A nanobody against a phage XkdN-like protein

The starting design was a nanobody that sat against helices and loops of a phage XkdN-like protein from Psychrobacter, mainly through CDR2. Nothing was tested at the bench; all structures and binding effects were computed.

The target: MKKIETKGVLDKAAILAFASNSALKVEKIELSEMGGEVYIKELTAGEREALEKQMQSQTDKNAVRATVFVHSVCNADGELMFNVEDIEAIKQLPSRPVIKVFNRSNEINGITPEQVDTAEKNS

The starting nanobody, numbered sequentially rather than by an antibody scheme: DVQLQESGGGLVQAGGSLRLSCAASGSILSMDLIGWWRQAPGKEREFVARILFRVWILLADSVKGRFTISIDSAENTLALQMNRLKPEDTAVYYCFASDDGEYWGQGTQVTVSS

Predicted starting complex, target first:
């Protein structure tokens, strides 16, 4: 019987096995304004880096939300449905479903404002 | 209806530093976008730096490595630290914020002498 450890030092094999199993969260989200539902995903380290690189070129707040949408929305198997060429089309969708995806994706992926607030770090 | 007030502008020698502040009448953390634009005489207003959704920082190519943008949530201010200033940085600097509306400050003059 294989023993499952939840609080121990991970070795290389355990870490790599996690990547192979695609154990990342895929969450169904209802987009009632569009008459259906989609999935959004927890990003891999590589996918997170791709999102951050794309954000370095965005000056329009509506493009930011559409960019997160494109990097987050997937099928039930966790395969992304869109690419960066779709950002302009996503900007034309009703705002509420795009904002809903944006907010939930940020929450799932732990995207927080700590890096921009210097009040306590500068004292 | 959010009111923005810039401070910290002035005259500085090339190579020097200035720190601009923007005080807001409403919560600065509630803004979807907040940042700095500048306008030199006879030119169009141009982008300098902004923070989107309290996370995503962007600086214009002309100021990368010299300017830093930040929020002081305790004082409810937006700041722009400007180092290694050049004469071409001379402009009126405007604080800008956006939620459902758009809000501009009155501007603060920065003059960099050679």
């Amino acid at each position: 019987m294989k023993k499952i450890e939840t609080k121990g030092v991970l070795d290389k094999a355990a870490i790599l096995a996690f990547a192979s199993n695609s154990a990342l969260k895929v969450e169904k989200i209802e987009l009632s304004e569009m008459g259906g539902e989609v999935y959004i995903k927890e990003l891999t380290a590589g996918e997170r880096e791709a999102l951050e690189k794309q954000m370095q070129s965005q000056t329009d707040k509506n493009a930011v939300r559409a960019t997160v949408f494109v990097h987050s929305v997937c099928n039930a198997d966790g395969e992304l449905m869109f690419n960066v060429e779709d950002i302009e089309a996503i900007k034309q969708l009703p705002s509420r479903p795009v904002i809903k995806v944006f907010n939930r994706s940020n929450e799932i992926n732990g995207i927080t404002p700590e890096q921009v607030d210097t009040a306590e770090k500068n004292s | 209806d959010v009111q923005l007030q810039e401070s910290g502008g002035g005259l500085v020698q090339a190579g020097g530093s200035l720190r601009l502040s923007c005080a807001a009448s409403g919560s600065i953390l509630s803004m979807d976008l907040i940042g700095w634009w500048r306008q030199a005489p006879g030119k169009e207003r141009e982008f300098v730096a902004r923070i989107l959704f309290r996370v995503w920082i962007l600086l214009a190519d002309s100021v990368k490595g010299r300017f830093t943008i930040s929020i002081d949530s305790a004082e409810n201010t937006l700041a722009l630290q400007m180092n290694r200033l050049k004469p071409e940085d001379t402009a009126v600097y405007y604080c800008f914020a956006s939620d459902d509306g758009e809000y501009w400050g009155q501007g603060t003059q920065v003059t960099v002498s050679s």

In CDR2, Phe53 and Trp56 lay against a largely hydrophobic target surface around Val64. In CDR1, Asp32 formed a salt bridge with target Lys61, while framework Ile71 and Ser73 hydrogen-bonded to the target stretch from Val116 to Thr118.

Trial 1, D32Q/S98Q, changed the binder's salt-bridging Asp32 and CDR3's Ser98, which grazed the same lysine. The result was likely on par with the running best, so the starting design stayed. Both glutamines met target Lys61, and a hydrogen bond from Gln32 perhaps offset the lost charge pairing.

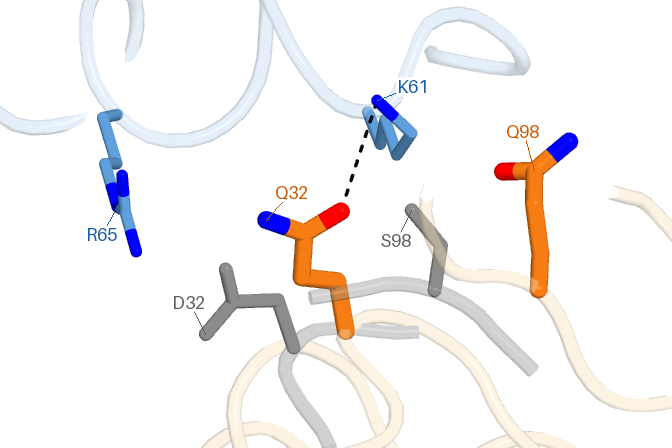
D32Q/S98Q near target Lys61 and Arg65, with old side chains gray, new ones orange and target residues blue. Only one of the repeated predictions is pictured each time, with dashes for its possible hydrogen bonds; the text follows the consensus of the predictions, so the two can differ.

Trial 2, L52R/W56Q, replaced binder Leu52, which touched target Lys61 and Val64, and Trp56, which spanned Leu51, Glu52, Met55, Val64 and Ile111. The modelled interface was plausibly less stable. No reliable pose emerged; polar side chains presumably suited this greasy surface poorly.

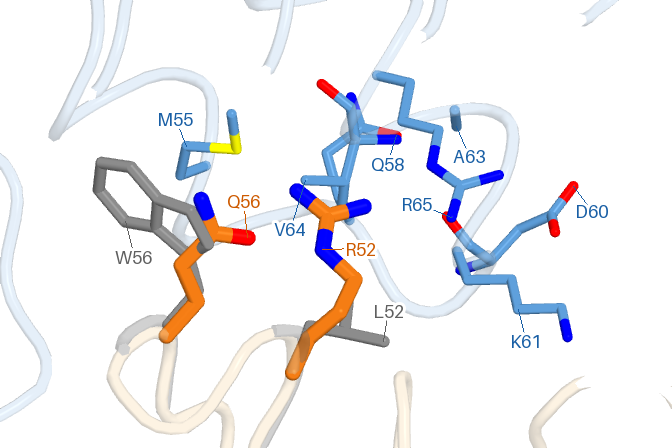
L52R/W56Q laid onto the earlier pose, near target Met55, Lys61 and Val64.

Trial 3, F53Q/R54W, altered binder Phe53, nestled against target Lys61, Val64, Arg65 and Phe102, and Arg54, beside Pro113. Predicted affinity fell below the running best. The placement became uncertain, possibly because glutamine could not replace the ring's hydrophobic contact.

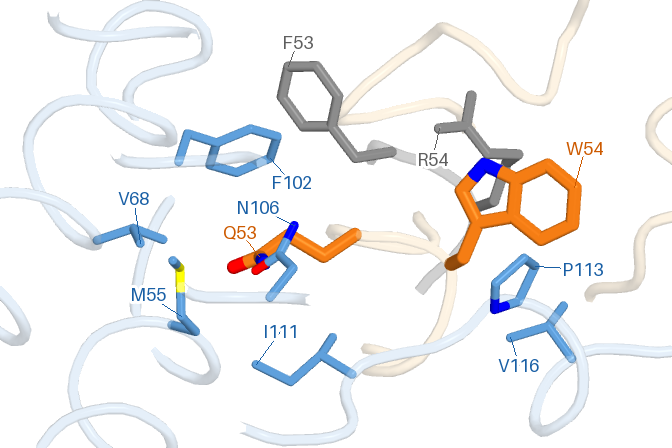
F53Q/R54W near target Phe102, Ile111 and Pro113.

Trial 4, D32F/L33Y, put aromatics in place of the binder's Lys61 partner, Asp32, and of Leu33, which brushed target Thr59. This was likely a poorer binder. It had no dependable pose, and either the lost salt bridge or the tyrosine could have been responsible.

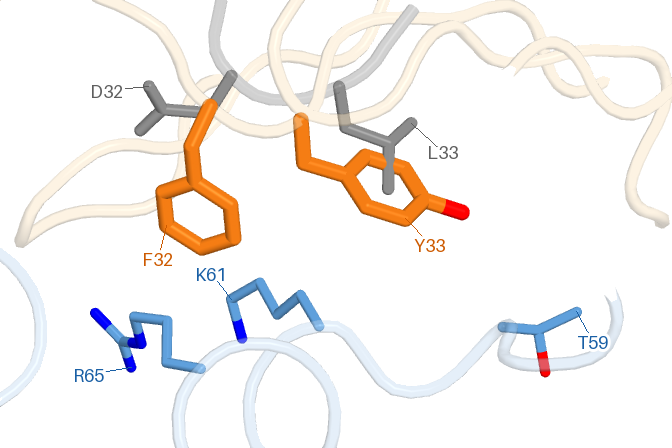
D32F/L33Y near target Thr59, Lys61 and Arg65.

Trial 5, L52V/S98E, shortened binder Leu52, beside target Lys61 and Val64, and made Ser98, at the edge of Lys61, acidic. The interface was plausibly more stable in the model, and this became the running best. Val52 kept Val64, while Glu98 only skimmed Thr59 and Lys61. Binder Trp56 gained a hydrogen bond to target Asn106, and Leu33 and Phe47 reached Asp60 and Gln56, respectively. The smaller valine may have let the loop settle, though neither substitution was tested alone.

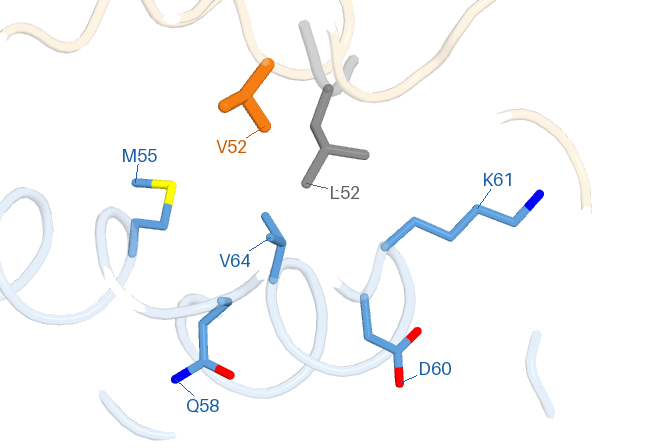
L52V near target Met55, Lys61 and Val64.

Trial 6, R50L/I57A, removed binder Arg50, which hydrogen-bonded to the backbone of target Met55 and Gln58, and Ile57, then without a steady contact. Computed affinity diminished. No pose was convincing, probably because leucine's side chain cannot donate hydrogen bonds.

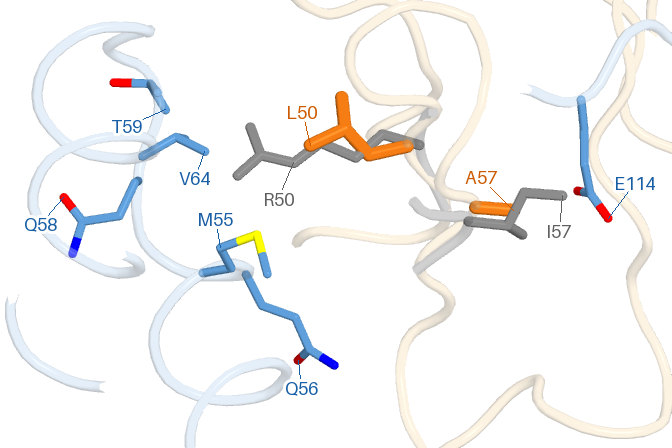
R50L/I57A laid onto the earlier pose, near target Met55, Gln56 and Gln58.

Trial 7, D32N/R54E, neutralized the binder's salt-bridging Asp32 and reversed the charge of Arg54, then only just touching target Pro113. The variant was likely a far poorer binder than the running best. It found no clear pose; since glutamine had been tolerated at 32, losing that charge seemed an incomplete explanation.

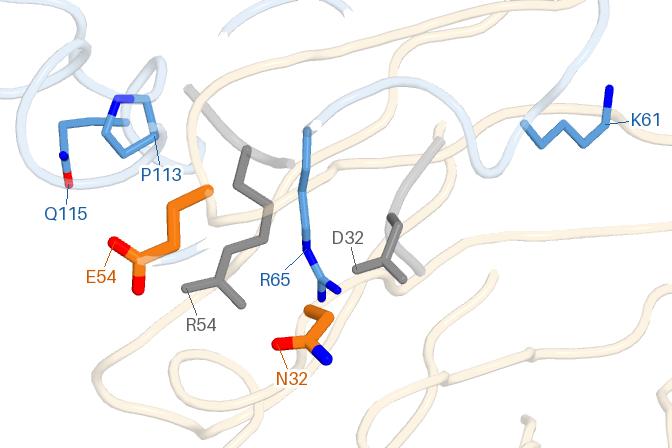
D32N/R54E near target Lys61, Arg65 and Pro113.

Trial 8, F53Y/L58V, added a hydroxyl to binder Phe53, by target Val64 and Phe102, and trimmed Leu58, which lay along Glu52, Met55 and Gln56. The interface was plausibly as stable as before, and the pair was not kept. Tyr53 preserved the ring's contacts, which may explain the tolerance, while Val58 held only Gln56.

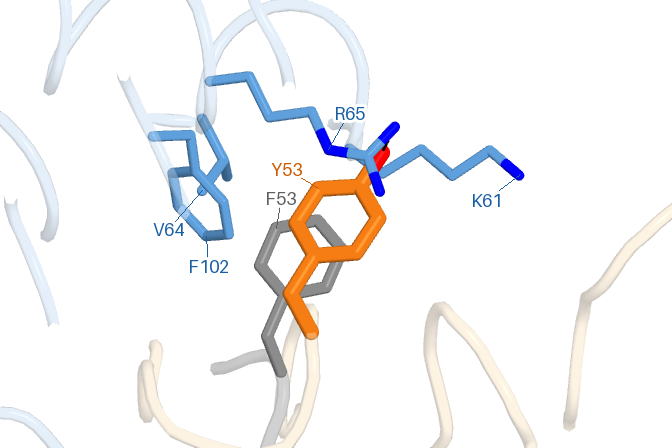
F53Y near target Lys61, Val64, Arg65 and Phe102.

Trial 9, L59M/F96W, exchanged binder Leu59, whose backbone hydrogen-bonded to target Gln56, and Phe96, which grazed Thr59. Predicted affinity was retained, and the running best stood. Both contacts persisted, presumably because neither depended much on the side chain.

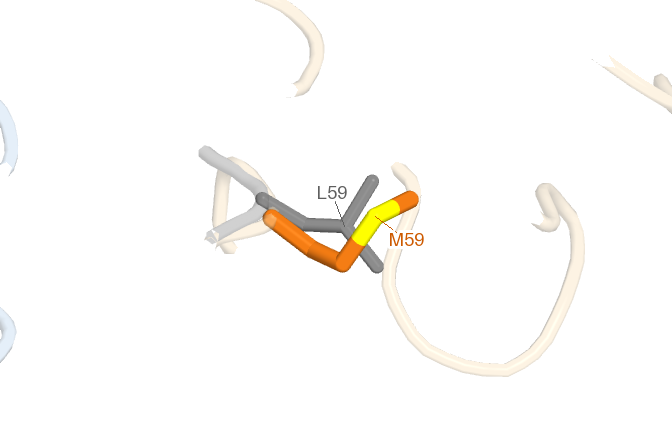
L59M, with no target residue close enough to be drawn.

Trial 10, V52P/F53S, changed the binder's neighboring Val52 and Phe53, both against target Val64. This was likely a much poorer binder. No trustworthy pose remained; proline may have distorted the loop, and serine offered little hydrophobic surface.

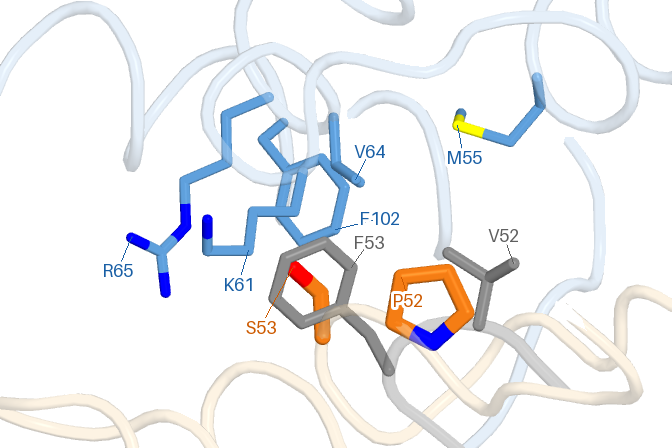
V52P/F53S near target Lys61, Val64 and Phe102.

Trial 11, L29I/D32L, altered binder Leu29, which had no steady target contact, and Asp32, paired with target Lys61. The modelled interface was plausibly far less stable. The pose was unresolved, perhaps because leucine offered the lysine no polar partner.

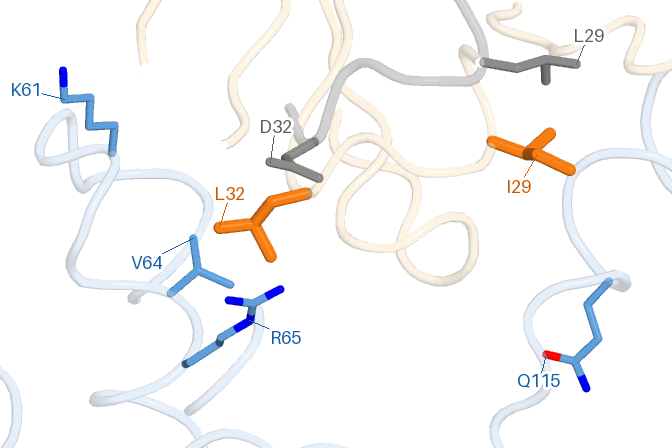
L29I/D32L near target Lys61, Val64 and Arg65.

Trial 12, D32T/F53I, placed beta-branched residues at binder Asp32 and Phe53, which both met target Lys61. Expected affinity dropped sharply. With no reliable pose, I could only infer that threonine was too short for the lysine, or isoleucine awkwardly shaped for the neighboring patch.

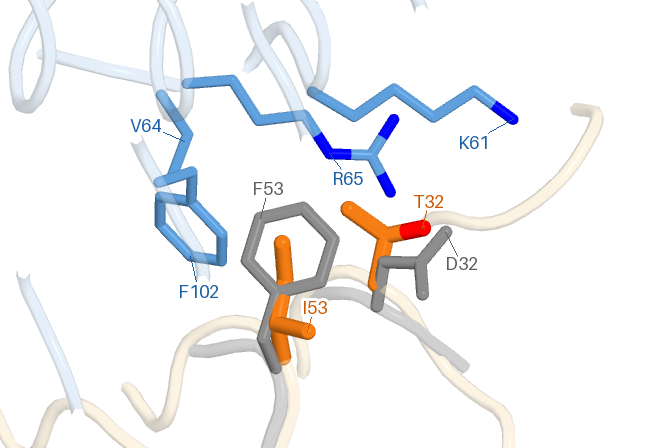
D32T/F53I near target Lys61, Val64 and Phe102.

Trial 13, R54N/G101D, replaced binder Arg54, marginally touching target Pro113, and CDR3's Gly101, which had no steady contact. This was likely a better binder, and it became the running best. Asn54 only brushed Pro113 and Val116, and Asp101 made no lasting contact. Binder Trp56 reached target Val68, but other contacts lapsed and binder Asp72 approached the like-charged target Asp117. The contacts did not explain the gain.

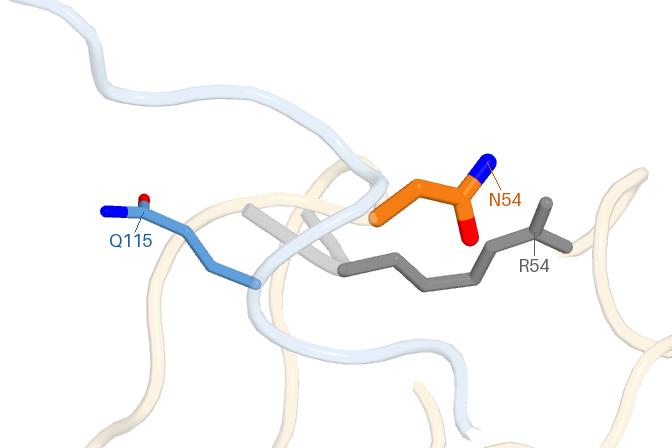
R54N near target Gln115.

Trial 14, W56M/I57W, swapped out binder Trp56, which covered the hydrophobic patch and bonded to target Asn106, and Ile57, then touching Gln56 and Val116. The interface was plausibly much less stable in the model. No firm pose appeared, suggesting that a tryptophan next door could not stand in for the original.

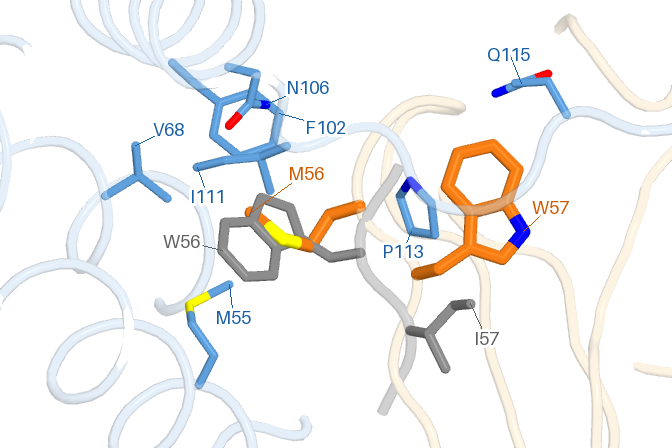
W56M/I57W near target Met55, Phe102, Asn106 and Ile111.

Trial 15, W56V/L58W, shrank that same binder tryptophan and enlarged Leu58, which rested on target Met55 and Gln56. Predicted affinity diminished greatly. The placement was again uncertain; valine probably left the patch uncovered, and Trp58 may have crowded the helix.

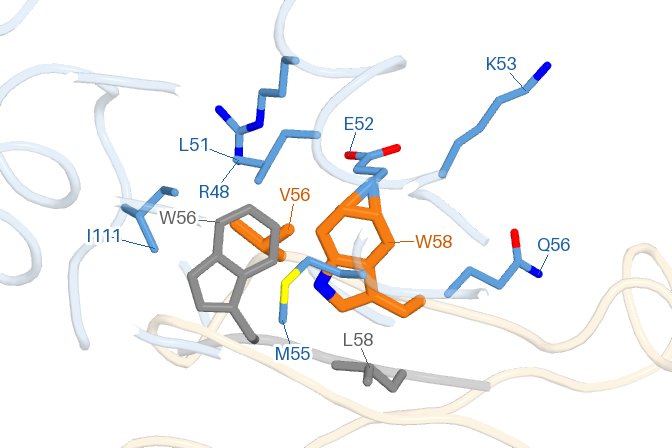
W56V/L58W near target Leu51, Glu52, Met55 and Gln56.

Trial 16, L33F/F53L, changed binder Leu33, by then without a steady contact, and Phe53, against target Lys61, Val64, Arg65 and Phe102. The variant was likely a better binder and took over as the running best. Phe33 reached Thr59, Asp60 and Val64, while Leu53 gave up only Arg65. Binder Arg50 regained its bond to the Met55 backbone. The new ring may have filled unused space, though the credit belonged to the pair.

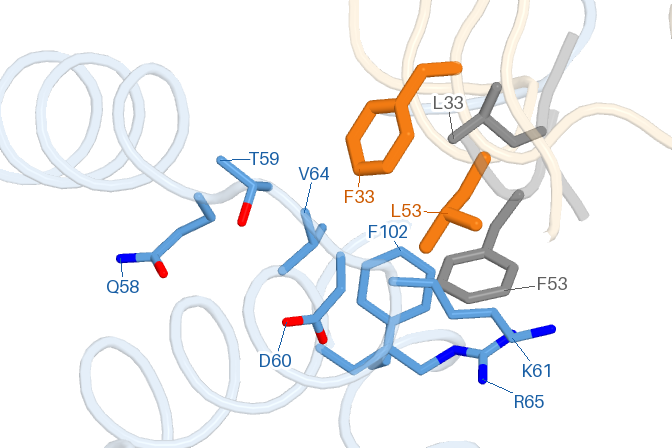
L33F/F53L near target Thr59, Asp60, Val64 and Phe102.

Trial 17, F33Y/R50G, altered binder Phe33, against target Thr59, Asp60 and Val64, and Arg50, bonded to the backbone of Met55, Gln56 and Gln58. The computed interface was plausibly far less stable. Tyr33 shifted to Lys61 and Gly50 held nothing steadily, so both changes may have cost grip.

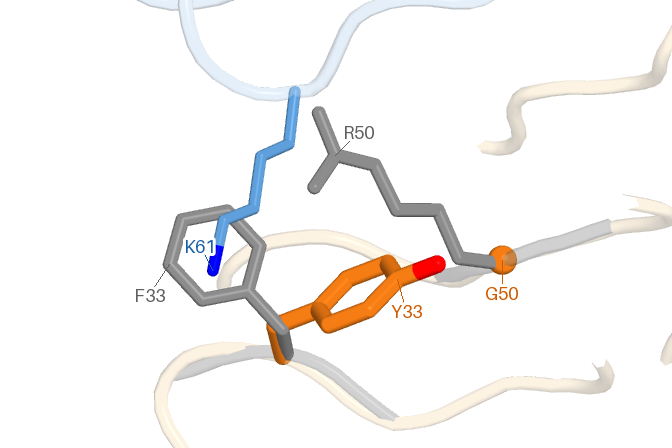
F33Y/R50G near target Lys61, with the old binder laid onto the new pose.

Trial 18, L59V/E98D, shortened binder Leu59, backbone-bonded to target Gln56, and Glu98, which skimmed Thr59. Predicted affinity held level, and the running best stayed. Val59 and Asp98 touched those same residues only lightly, suggesting that both side chains were peripheral.

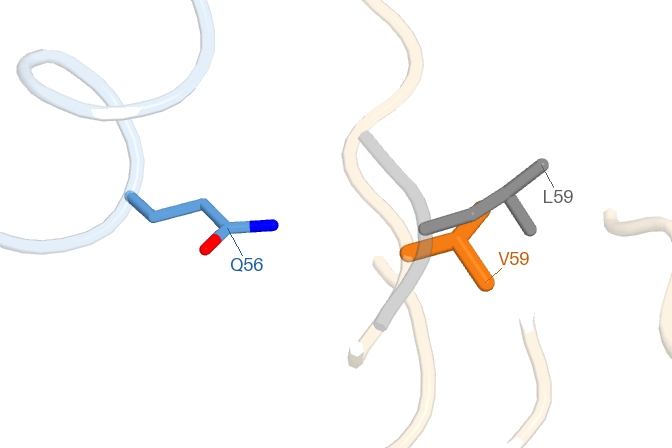
L59V near target Gln56.

Trial 19, F33Y/L59V, revisited binder Phe33, on the target's Thr59, Asp60 and Val64, and Leu59, bonded to Gln56. This was likely a far poorer binder. Val59 kept the backbone bond, but Tyr33 merely grazed Thr59. Since Val59 had been tolerated, tyrosine was the probable cause, its hydroxyl perhaps unwelcome in a snug site.

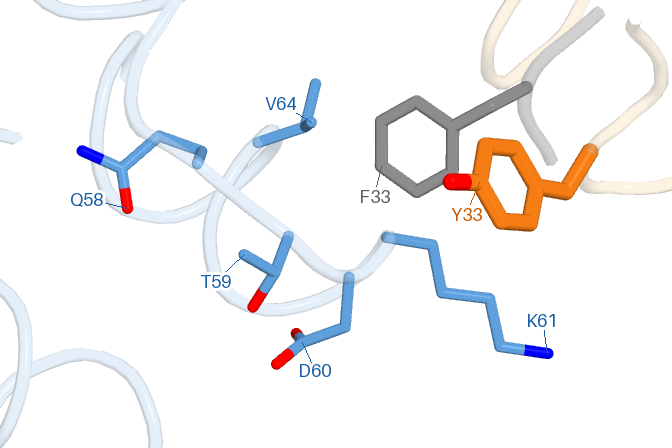
F33Y near target Thr59, Asp60 and Val64.

The best design overall came from trial 16 and carried L33F/L52V/F53L/R54N/S98E/G101D. It was predicted to bind far better than the start, with a confidently modelled interface.

Its sequence: DVQLQESGGGLVQAGGSLRLSCAASGSILSMDFIGWWRQAPGKEREFVARIVLNVWILLADSVKGRFTISIDSAENTLALQMNRLKPEDTAVYYCFAEDDDEYWGQGTQVTVSS

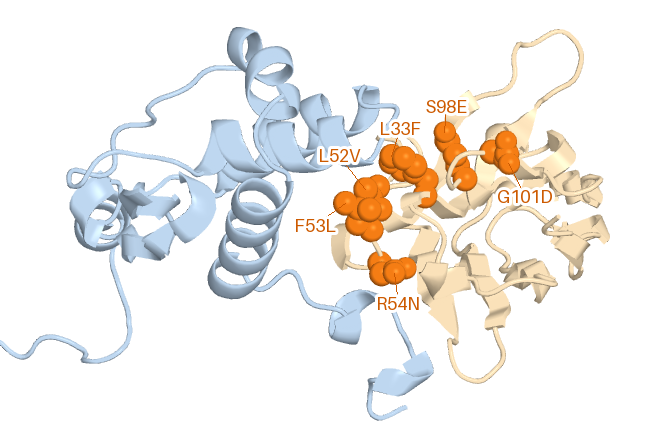
The whole final complex, with the target pale blue, the binder pale orange and side chains differing from the start as orange spheres.

What did this target want? Remembering that substitutions came in pairs, the predictions favored hydrophobic cover with specific polar anchors. Binder Trp56 covered target Leu51, Met55, Val68, Phe102 and Ile111 and bonded to Asn106. Around target Val64, the favored binder residues were phenylalanine at 33, a small valine at 52 and leucine at 53, where aromatic rings also fitted. Binder Arg50 gripped the target backbone, and Asp32 paired with Lys61, with glutamine the only tolerated alternative tried. Framework Ile71 and Ser73, never varied, held the target's Val116 to Thr118 stretch, while binder positions 59, 96 and 98 accepted conservative changes.

The predictions argued against replacing the binder's Trp56 or Arg50, and against tyrosine at 33, arginine or proline at 52, glutamine, serine or isoleucine at 53, and hydrophobic or short neutral side chains at 32.